Fitting a minibinder to a phage tail tube assembly chaperone

This site on a phage tail tube assembly chaperone from Limosilactobacillus poses a mixed chemical problem. Its helices and loops present nonpolar and aromatic side chains alongside charged ones, and any polar group that a binder covers gives up water and needs a new partner.

The target sequence is: MKIDTTPLGIGKQSIEVNGSWGEIDQADELMISLYSIDAAGDNIVAGLKAERTLMKQAMEFFKNIFHLDKKQADQIYNKVDGQVMNLYITYVCGLIKGASEQSFAKFKESLKGENETDPKGELEKANE

The starting design, a helical minibinder of 83 residues, is: SKEITRADFNATKSAVEFFQKELKKIEDDPYINAAREALAKGKKVIDETDTSNPTPDEAWKLLGHIVIAVGNMRSYHRKKALQ

Folding the sequences together gives this model.
């Protein structure tokens, strides 16, 4: 399957990924970590630890499926916004688990709902 | 594969229900209200889905709403910790 990698800023628009059993297993592990972040509730230290664990696991996952070198991994770590990254993790894991191929921008659009429709079907511009 | 998709959807559905219940206990705040809105959108996906046979795209959309909700809850807790 082709995965949109433009949000990562690594100089590629997409990367072909196989969706192997091992990649599905890592995607499941990431989803568990993502759910665990809010399980901390009011415990700030536990929440920060869970977030750090998620970031580490996500970087190992992306290195594995996208075959990133160190420069690309550092670029993602230093340049990609954390809120964007959490939704991007969801995007990638869904594709690996059999969701329909589409761009990350289209996936985000599908989450806006009726109340945030683009005016007159005008398609998006960067940073909208 | 259909069985895996159903398990993922039902786990995410349970998370929506749990977070909706937990967020009723918290006072109004812009981040909490954004999380409640995201969960309401997730609830709409649940109500519009045949939960005995969800598609991967439906599970994916539901999960997207949960991630938005969790992100807002996390922002709320960070704000409280700095106060």
């Amino acid at each position: 399957m082709k995965i949109d990698t433009t949000p990562l800023g690594i100089g590629k628009q997409s990367i072909e990924v196989n969706g192997s059993w091992g990649e599905i297993d890592q995607a499941d592990e990431l989803m568990i970590s993502l759910y665990s972040i809010d399980a901390a509730g009011d415990n700030i230290v536990a929440g920060l630890k869970a977030e750090r664990t998620l970031m580490k696991q996500a970087m190992e996952f992306f290195k594995n499926i996208f075959h990133l070198d160190k420069k690309q991994a550092d670029q993602i770590y230093n340049k990609v916004d954390g809120q964007v990254m959490n939704l991007y993790i969801t995007y990638v894991c869904g594709l690996i688990k059999g969701a329909s191929e589409q761009s990350f921008a289209k996936f985000k659009e599908s989450l806006k709902g009726e109340n945030e429709t683009d005016p007159k079907g005008e398609l998006e511009k960067a940073n909208e | 594969s259909k069985e895996i998709t159903r398990a993922d959807f039902n786990a995410t559905k349970s998370a929506v229900e749990f977070f909706q219940k937990e967020l009723k206990k918290i006072e109004d705040d812009p981040y909490i209200n954004a999380a409640r809105e995201a969960l309401a959108k997730g609830k709409k996906v649940i109500d519009e889905t045949d939960t005995s046979n969800p598609t991967p795209d439906e599970a994916w959309k539901l999960l997207g709403h949960i991630v938005i909700a969790v992100g807002n809850m996390r922002s709320y807790h960070r704000k409280k910790a700095l106060q």

All structures and binding effects here are computed predictions, not laboratory measurements. Each trial makes substitutions in the binder and is compared with the running best, initially the starting design.

Trial 1: what does Thr12→Leu + Arg74→Leu do?

Result: Computed binding goes down. Thr12, on helix 1, hydrogen-bonds to target Tyr35, while Arg74, on helix 3, touches target Ile37 and forms a salt bridge with target Glu51. Leucine can make neither polar interaction, but the variant cannot be placed reliably, so the cause is uncertain.

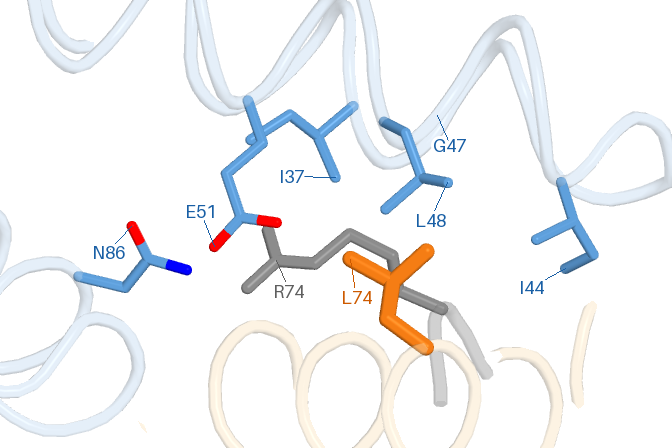
Arg74→Leu near target Ile37 and Glu51, with the old side chain gray, the new one orange and target residues blue. Each close-up shows one of several predicted models, with close polar atoms joined by dashes; the text counts only contacts that most of the models share.

Trial 2: what about Glu48→Lys?

Result: This is a far better predicted binder and becomes the running best. Neither side chain at this helix 2 position keeps contact with the target, though binder Phe19, Met73 and His77 now reach target Ala40. Direct contacts do not explain the gain; the charge reversal may suit a target that is acidic overall.

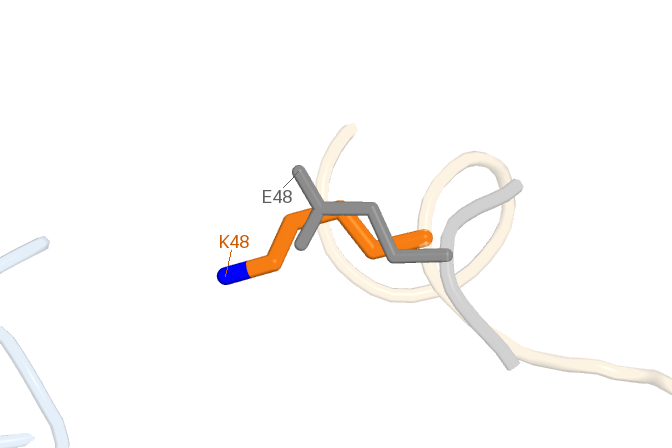
Glu48→Lys, with no target residue close enough to draw.

Trial 3: how does Arg78→Ile fare?

Result: Computed binding goes down. Arg78, late in helix 3, pairs with target Glu51, whereas isoleucine only grazes target Ile44. That seems a poor exchange for a salt bridge.

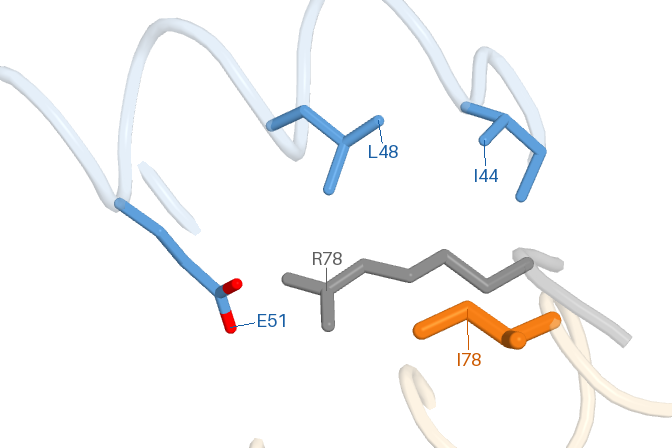
Arg78→Ile with target Ile44, Leu48 and Glu51.

Trial 4: what follows from Lys41→Gln + Lys61→Thr?

Result: The pair gives a poorer predicted binder. Position 41, on helix 2, moves from target Lys112 to Gly113. Position 61, on helix 3, trades a salt bridge with target Glu116 for a faint touch on Leu111. Both lose positive charge, and either could be responsible.

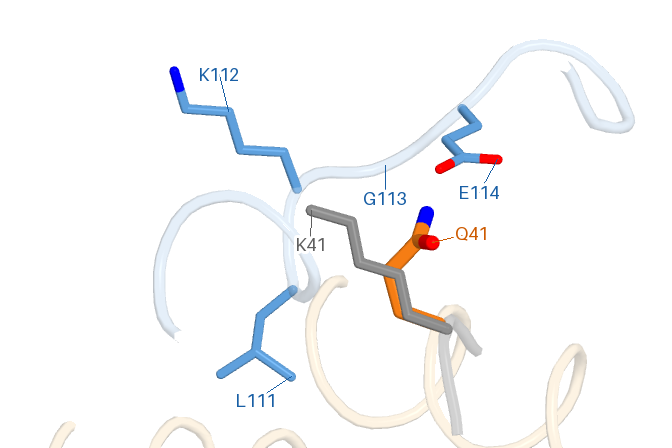
Lys41→Gln beside target Lys112 and Gly113.

Trial 5: what happens with Asp8→Ala + Arg78→Ile?

Result: Computed binding goes down sharply. Asp8, on helix 1, loses its salt bridge to target Lys97, and Arg78 again loses target Glu51. The drop exceeds that of Arg78→Ile alone, suggesting that Asp8 contributes too.

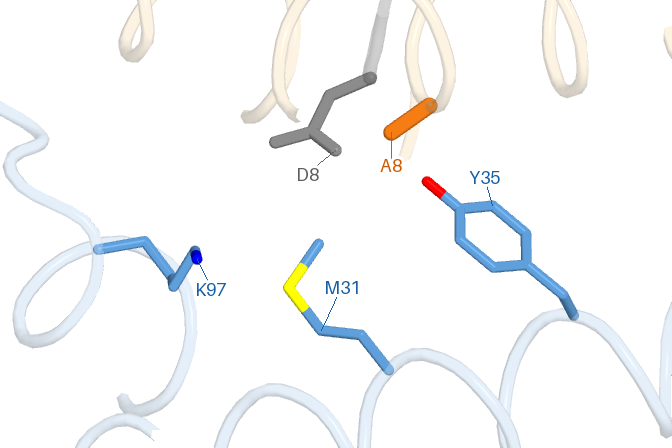
Asp8→Ala with target Met31, Tyr35 and Lys97.

Trial 6: how about Leu63→Ile + Val67→Ala?

Result: The variant is a poorer predicted binder. Midway along helix 3, Leu63 rests against target Met31, Tyr35 and Thr90; isoleucine keeps only Thr90. Alanine gives up valine's packing against target Leu34 and Asn86, though its backbone hydrogen-bonds to Asn86 and it touches Thr90. The binder shifts, perhaps because the new shapes fill this surface less well.

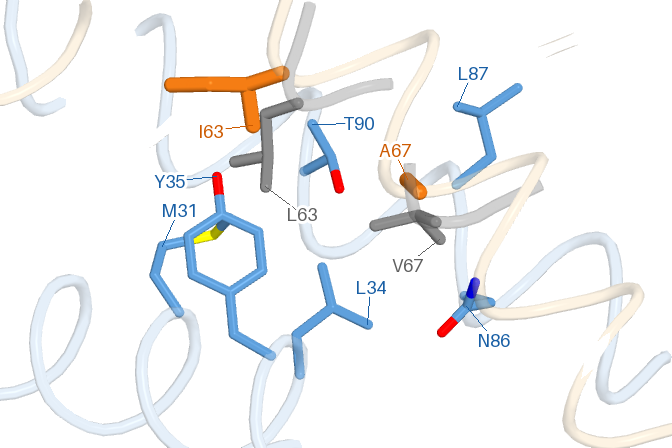
Leu63→Ile + Val67→Ala among target Met31, Leu34, Tyr35, Asn86 and Thr90.

Trial 7: what does Lys41→Ala + Arg78→Glu do?

Result: Computed binding goes down a long way. Position 41 lets go of target Lys112, and Glu78 finds no lasting partner. Replacing the partner of target Glu51 with another acid may add repulsion, although neither substitution is tested alone.

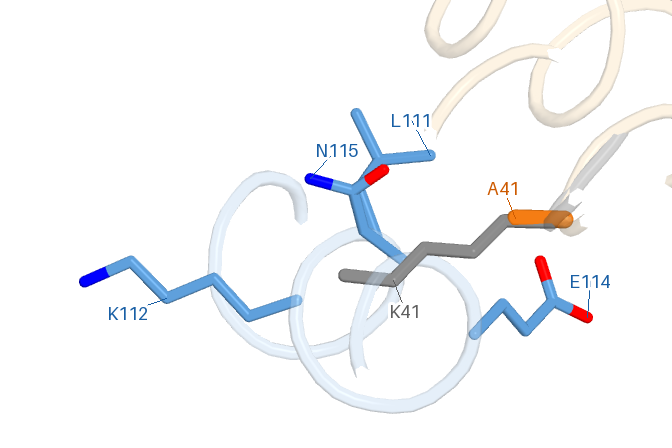
Lys41→Ala near target Lys112, Glu114 and Asn115.

Trial 8: and Lys41→Arg + Ile68→Tyr?

Result: A far poorer predicted binder emerges. Beforehand, Lys41 lies against target Lys112, and Ile68, on helix 3, brushes target Leu87 and Leu111. Tyrosine might be too bulky there, but the modelled complex is too uncertain to tell.

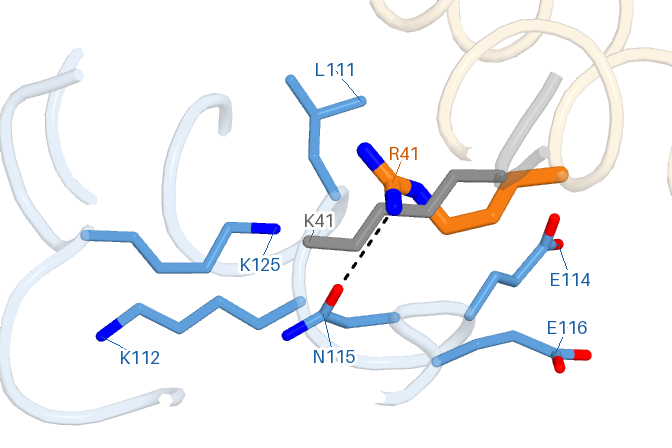
Lys41→Arg with target Lys112, Glu114 and Glu116.

Trial 9: how does Asp8→Tyr + Lys61→His fare?

Result: Computed binding goes down steeply. Tyr8 meets target Met31 and the backbone of Asp28, while His61 hydrogen-bonds to target Ser110 and Glu114. These additions apparently cannot make up for the lost salt bridges to target Lys97 and Glu116.

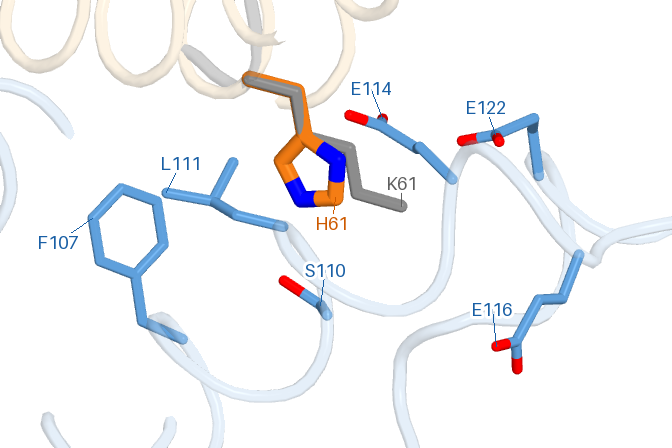
Lys61→His with target Ser110, Leu111, Glu114 and Glu116.

Trial 10: what comes of Ala15→Arg + Ile66→Leu?

Result: Computed binding goes up greatly, and both substitutions join the running best. Neither original residue holds a target contact. Now Arg15 from helix 1 and Leu66 from helix 3 both lie against target Tyr35, and the arginine hydrogen-bonds to its backbone. Enclosing this ring plausibly helps, though the credit cannot be divided.

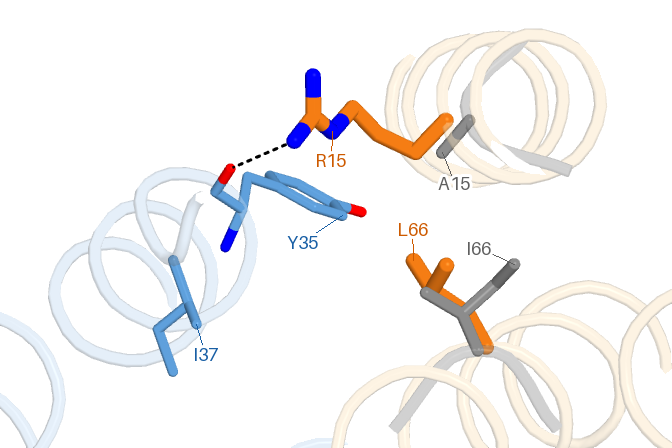
Ala15→Arg + Ile66→Leu with target Tyr35 and Ile37.

Trial 11: what about Ala11→Tyr?

Result: Computed binding is about level, so alanine stays. Either residue at this helix 1 position touches target Tyr35. Helix 2 gains contacts with target Glu114 while binder Arg15 loses its hydrogen bond, and these changes may cancel.

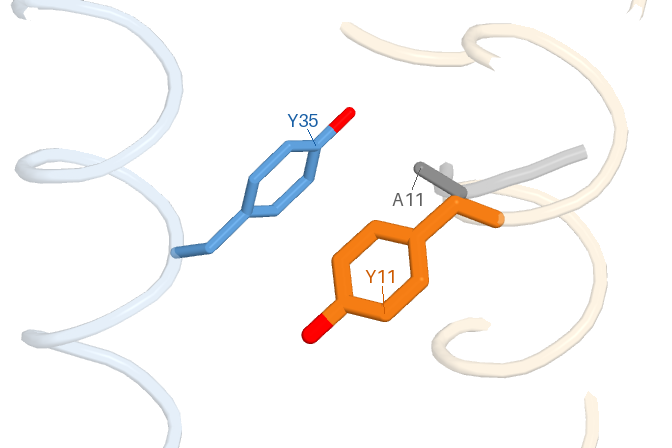
Ala11→Tyr beside target Tyr35.

Trial 12: what happens with Arg15→Trp + Ala81→Phe?

Result: This is a much poorer predicted binder. Trp15 touches target Tyr35 and Ala39 without arginine's hydrogen bond, and Phe81, ending helix 3, meets target Ile44 as alanine does. Binder Trp60 also changes partners, hinting that the added bulk disturbs the wider fit.

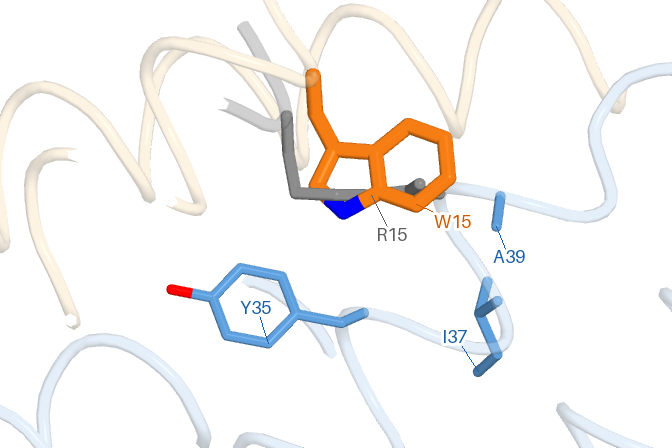
Arg15→Trp with target Tyr35, Ile37 and Ala39.

Trial 13: what does Phe19→His + Trp60→Met do?

Result: Computed binding goes up, giving a new running best. On helix 1, position 19 exchanges packing against target Ala39 and Ala40 for a hydrogen bond to Asp38. On helix 3, Met60 retains target Tyr91, Gly94, Ala99 and Phe107, but loses tryptophan's contacts with Thr90, Leu95 and Gln102. The gain could come from the polar partnership, methionine's flexible fit, or both.

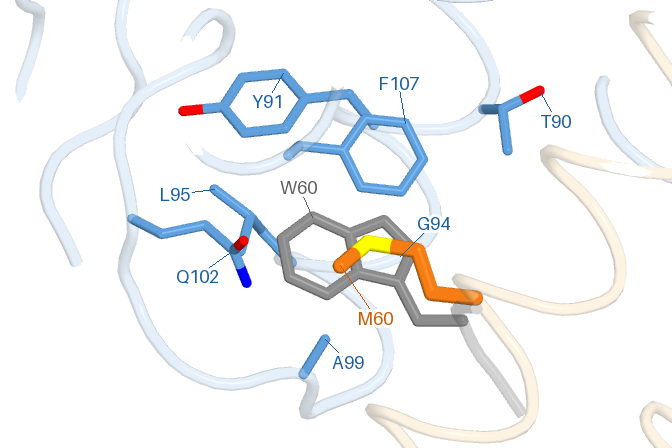
Trp60→Met among target Tyr91, Gly94, Ala99 and Phe107.

Trial 14: how about Asp57→Ser + Lys61→Arg?

Result: Computed binding hardly moves, and neither is kept. Early in helix 3, serine preserves aspartate's hydrogen bonds to target Ser100, and arginine preserves the salt bridge that Lys61 now makes with target Glu114. The replacements seem to do the same jobs.

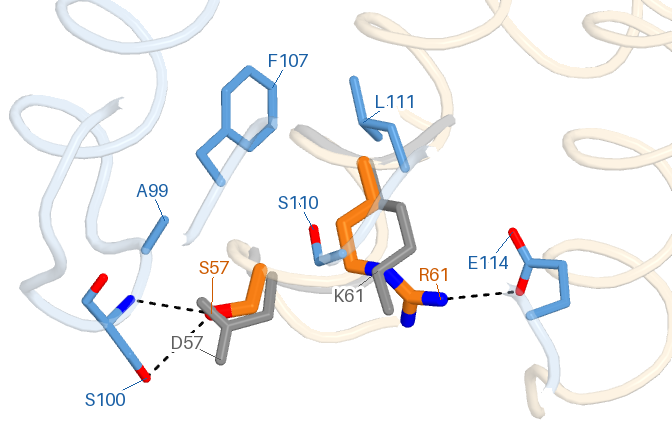
Asp57→Ser + Lys61→Arg with target Ser100, Leu111 and Glu114.

Trial 15: what follows from Pro56→Asp?

Result: It is a comparable predicted binder, and proline remains. Both residues, at the start of helix 3, sit against target Gly98 and Ala99, so this loop contact appears tolerant of different chemistry.

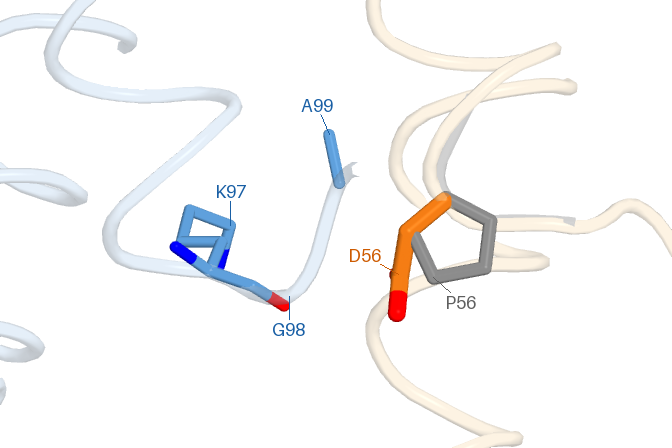
Pro56→Asp beside target Lys97, Gly98 and Ala99.

Trial 16: how does Lys41→Asn fare?

Result: Computed binding holds about steady, as does the running best. Lysine leans on target Glu114, while asparagine only skims target Leu111 through Glu114. Close packing here seems to matter little.

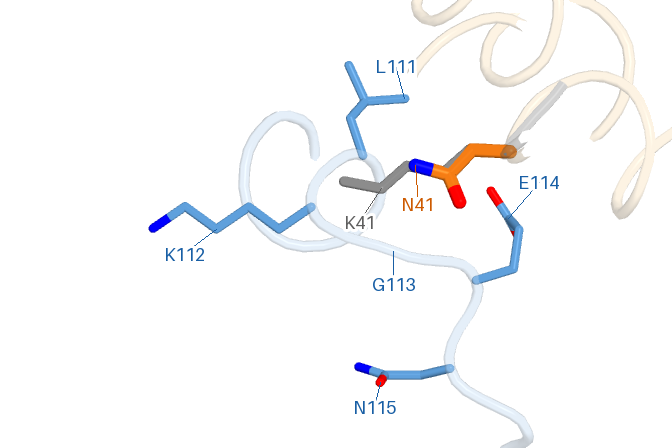
Lys41→Asn alongside target Leu111 through Asn115.

Trial 17: what comes of His19→Asn + Lys61→Ala?

Result: Little changes in computed binding, and the pair is not carried forward. Asn19 keeps the hydrogen bond to target Asp38, while Ala61 loses the salt bridge to target Glu114. That bridge looks dispensable here, unless asparagine offsets its loss.

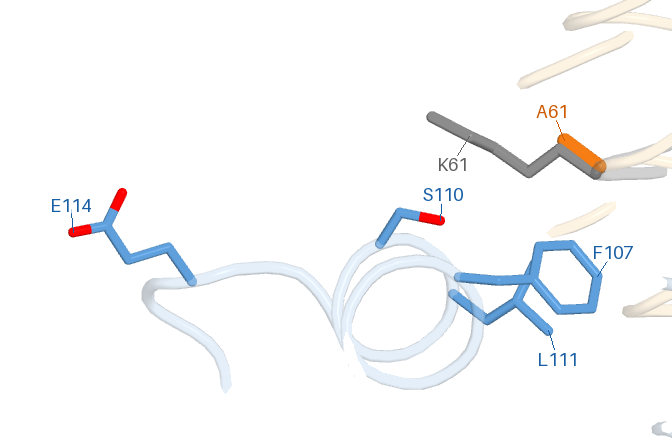
Lys61→Ala with target Phe107, Leu111 and Glu114.

The overall best is the design from trial 13, carrying Ala15→Arg + Phe19→His + Glu48→Lys + Trp60→Met + Ile66→Leu. It is a far better predicted binder than the start, with a confidently modelled interface.

Its sequence is: SKEITRADFNATKSRVEFHQKELKKIEDDPYINAAREALAKGKKVIDKTDTSNPTPDEAMKLLGHLVIAVGNMRSYHRKKALQ

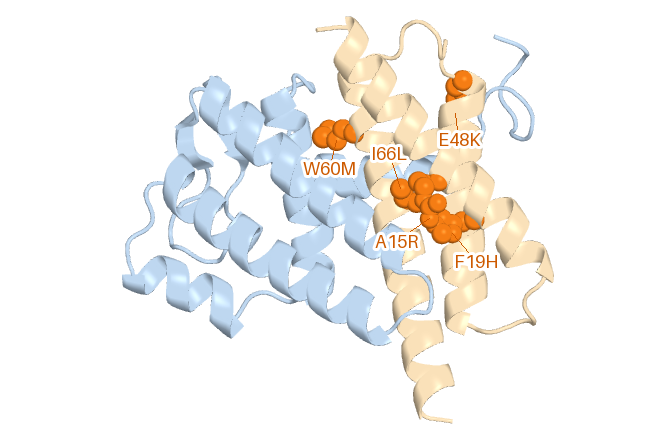
The final complex, with the target pale blue, the binder pale orange and side chains that differ from the start as orange spheres.

The predictions favor a nonpolar face on binder helix 3: Met60 against target Tyr91 and Phe107, Leu63 and Leu66 around target Tyr35, and Val67 against target Leu34. On helix 1 they favor Arg15 and a hydrogen-bonding histidine or asparagine at 19, positions that both engage target Asp38 in the final model.

Around that core they favor matched charges, with binder Asp8 facing target Lys97 and binder Arg74 and Arg78 facing target Glu51, plus lysine rather than glutamate at binder position 48. Binder positions 11, 41, 56, 57 and 61 accept some variation in the later designs. The predictions argue against removing the salt bridges to target Lys97 or Glu51, reshaping binder positions 63 and 67 together, and, more tentatively because each comes with another substitution, placing large aromatic residues at binder positions 15, 68 or 81.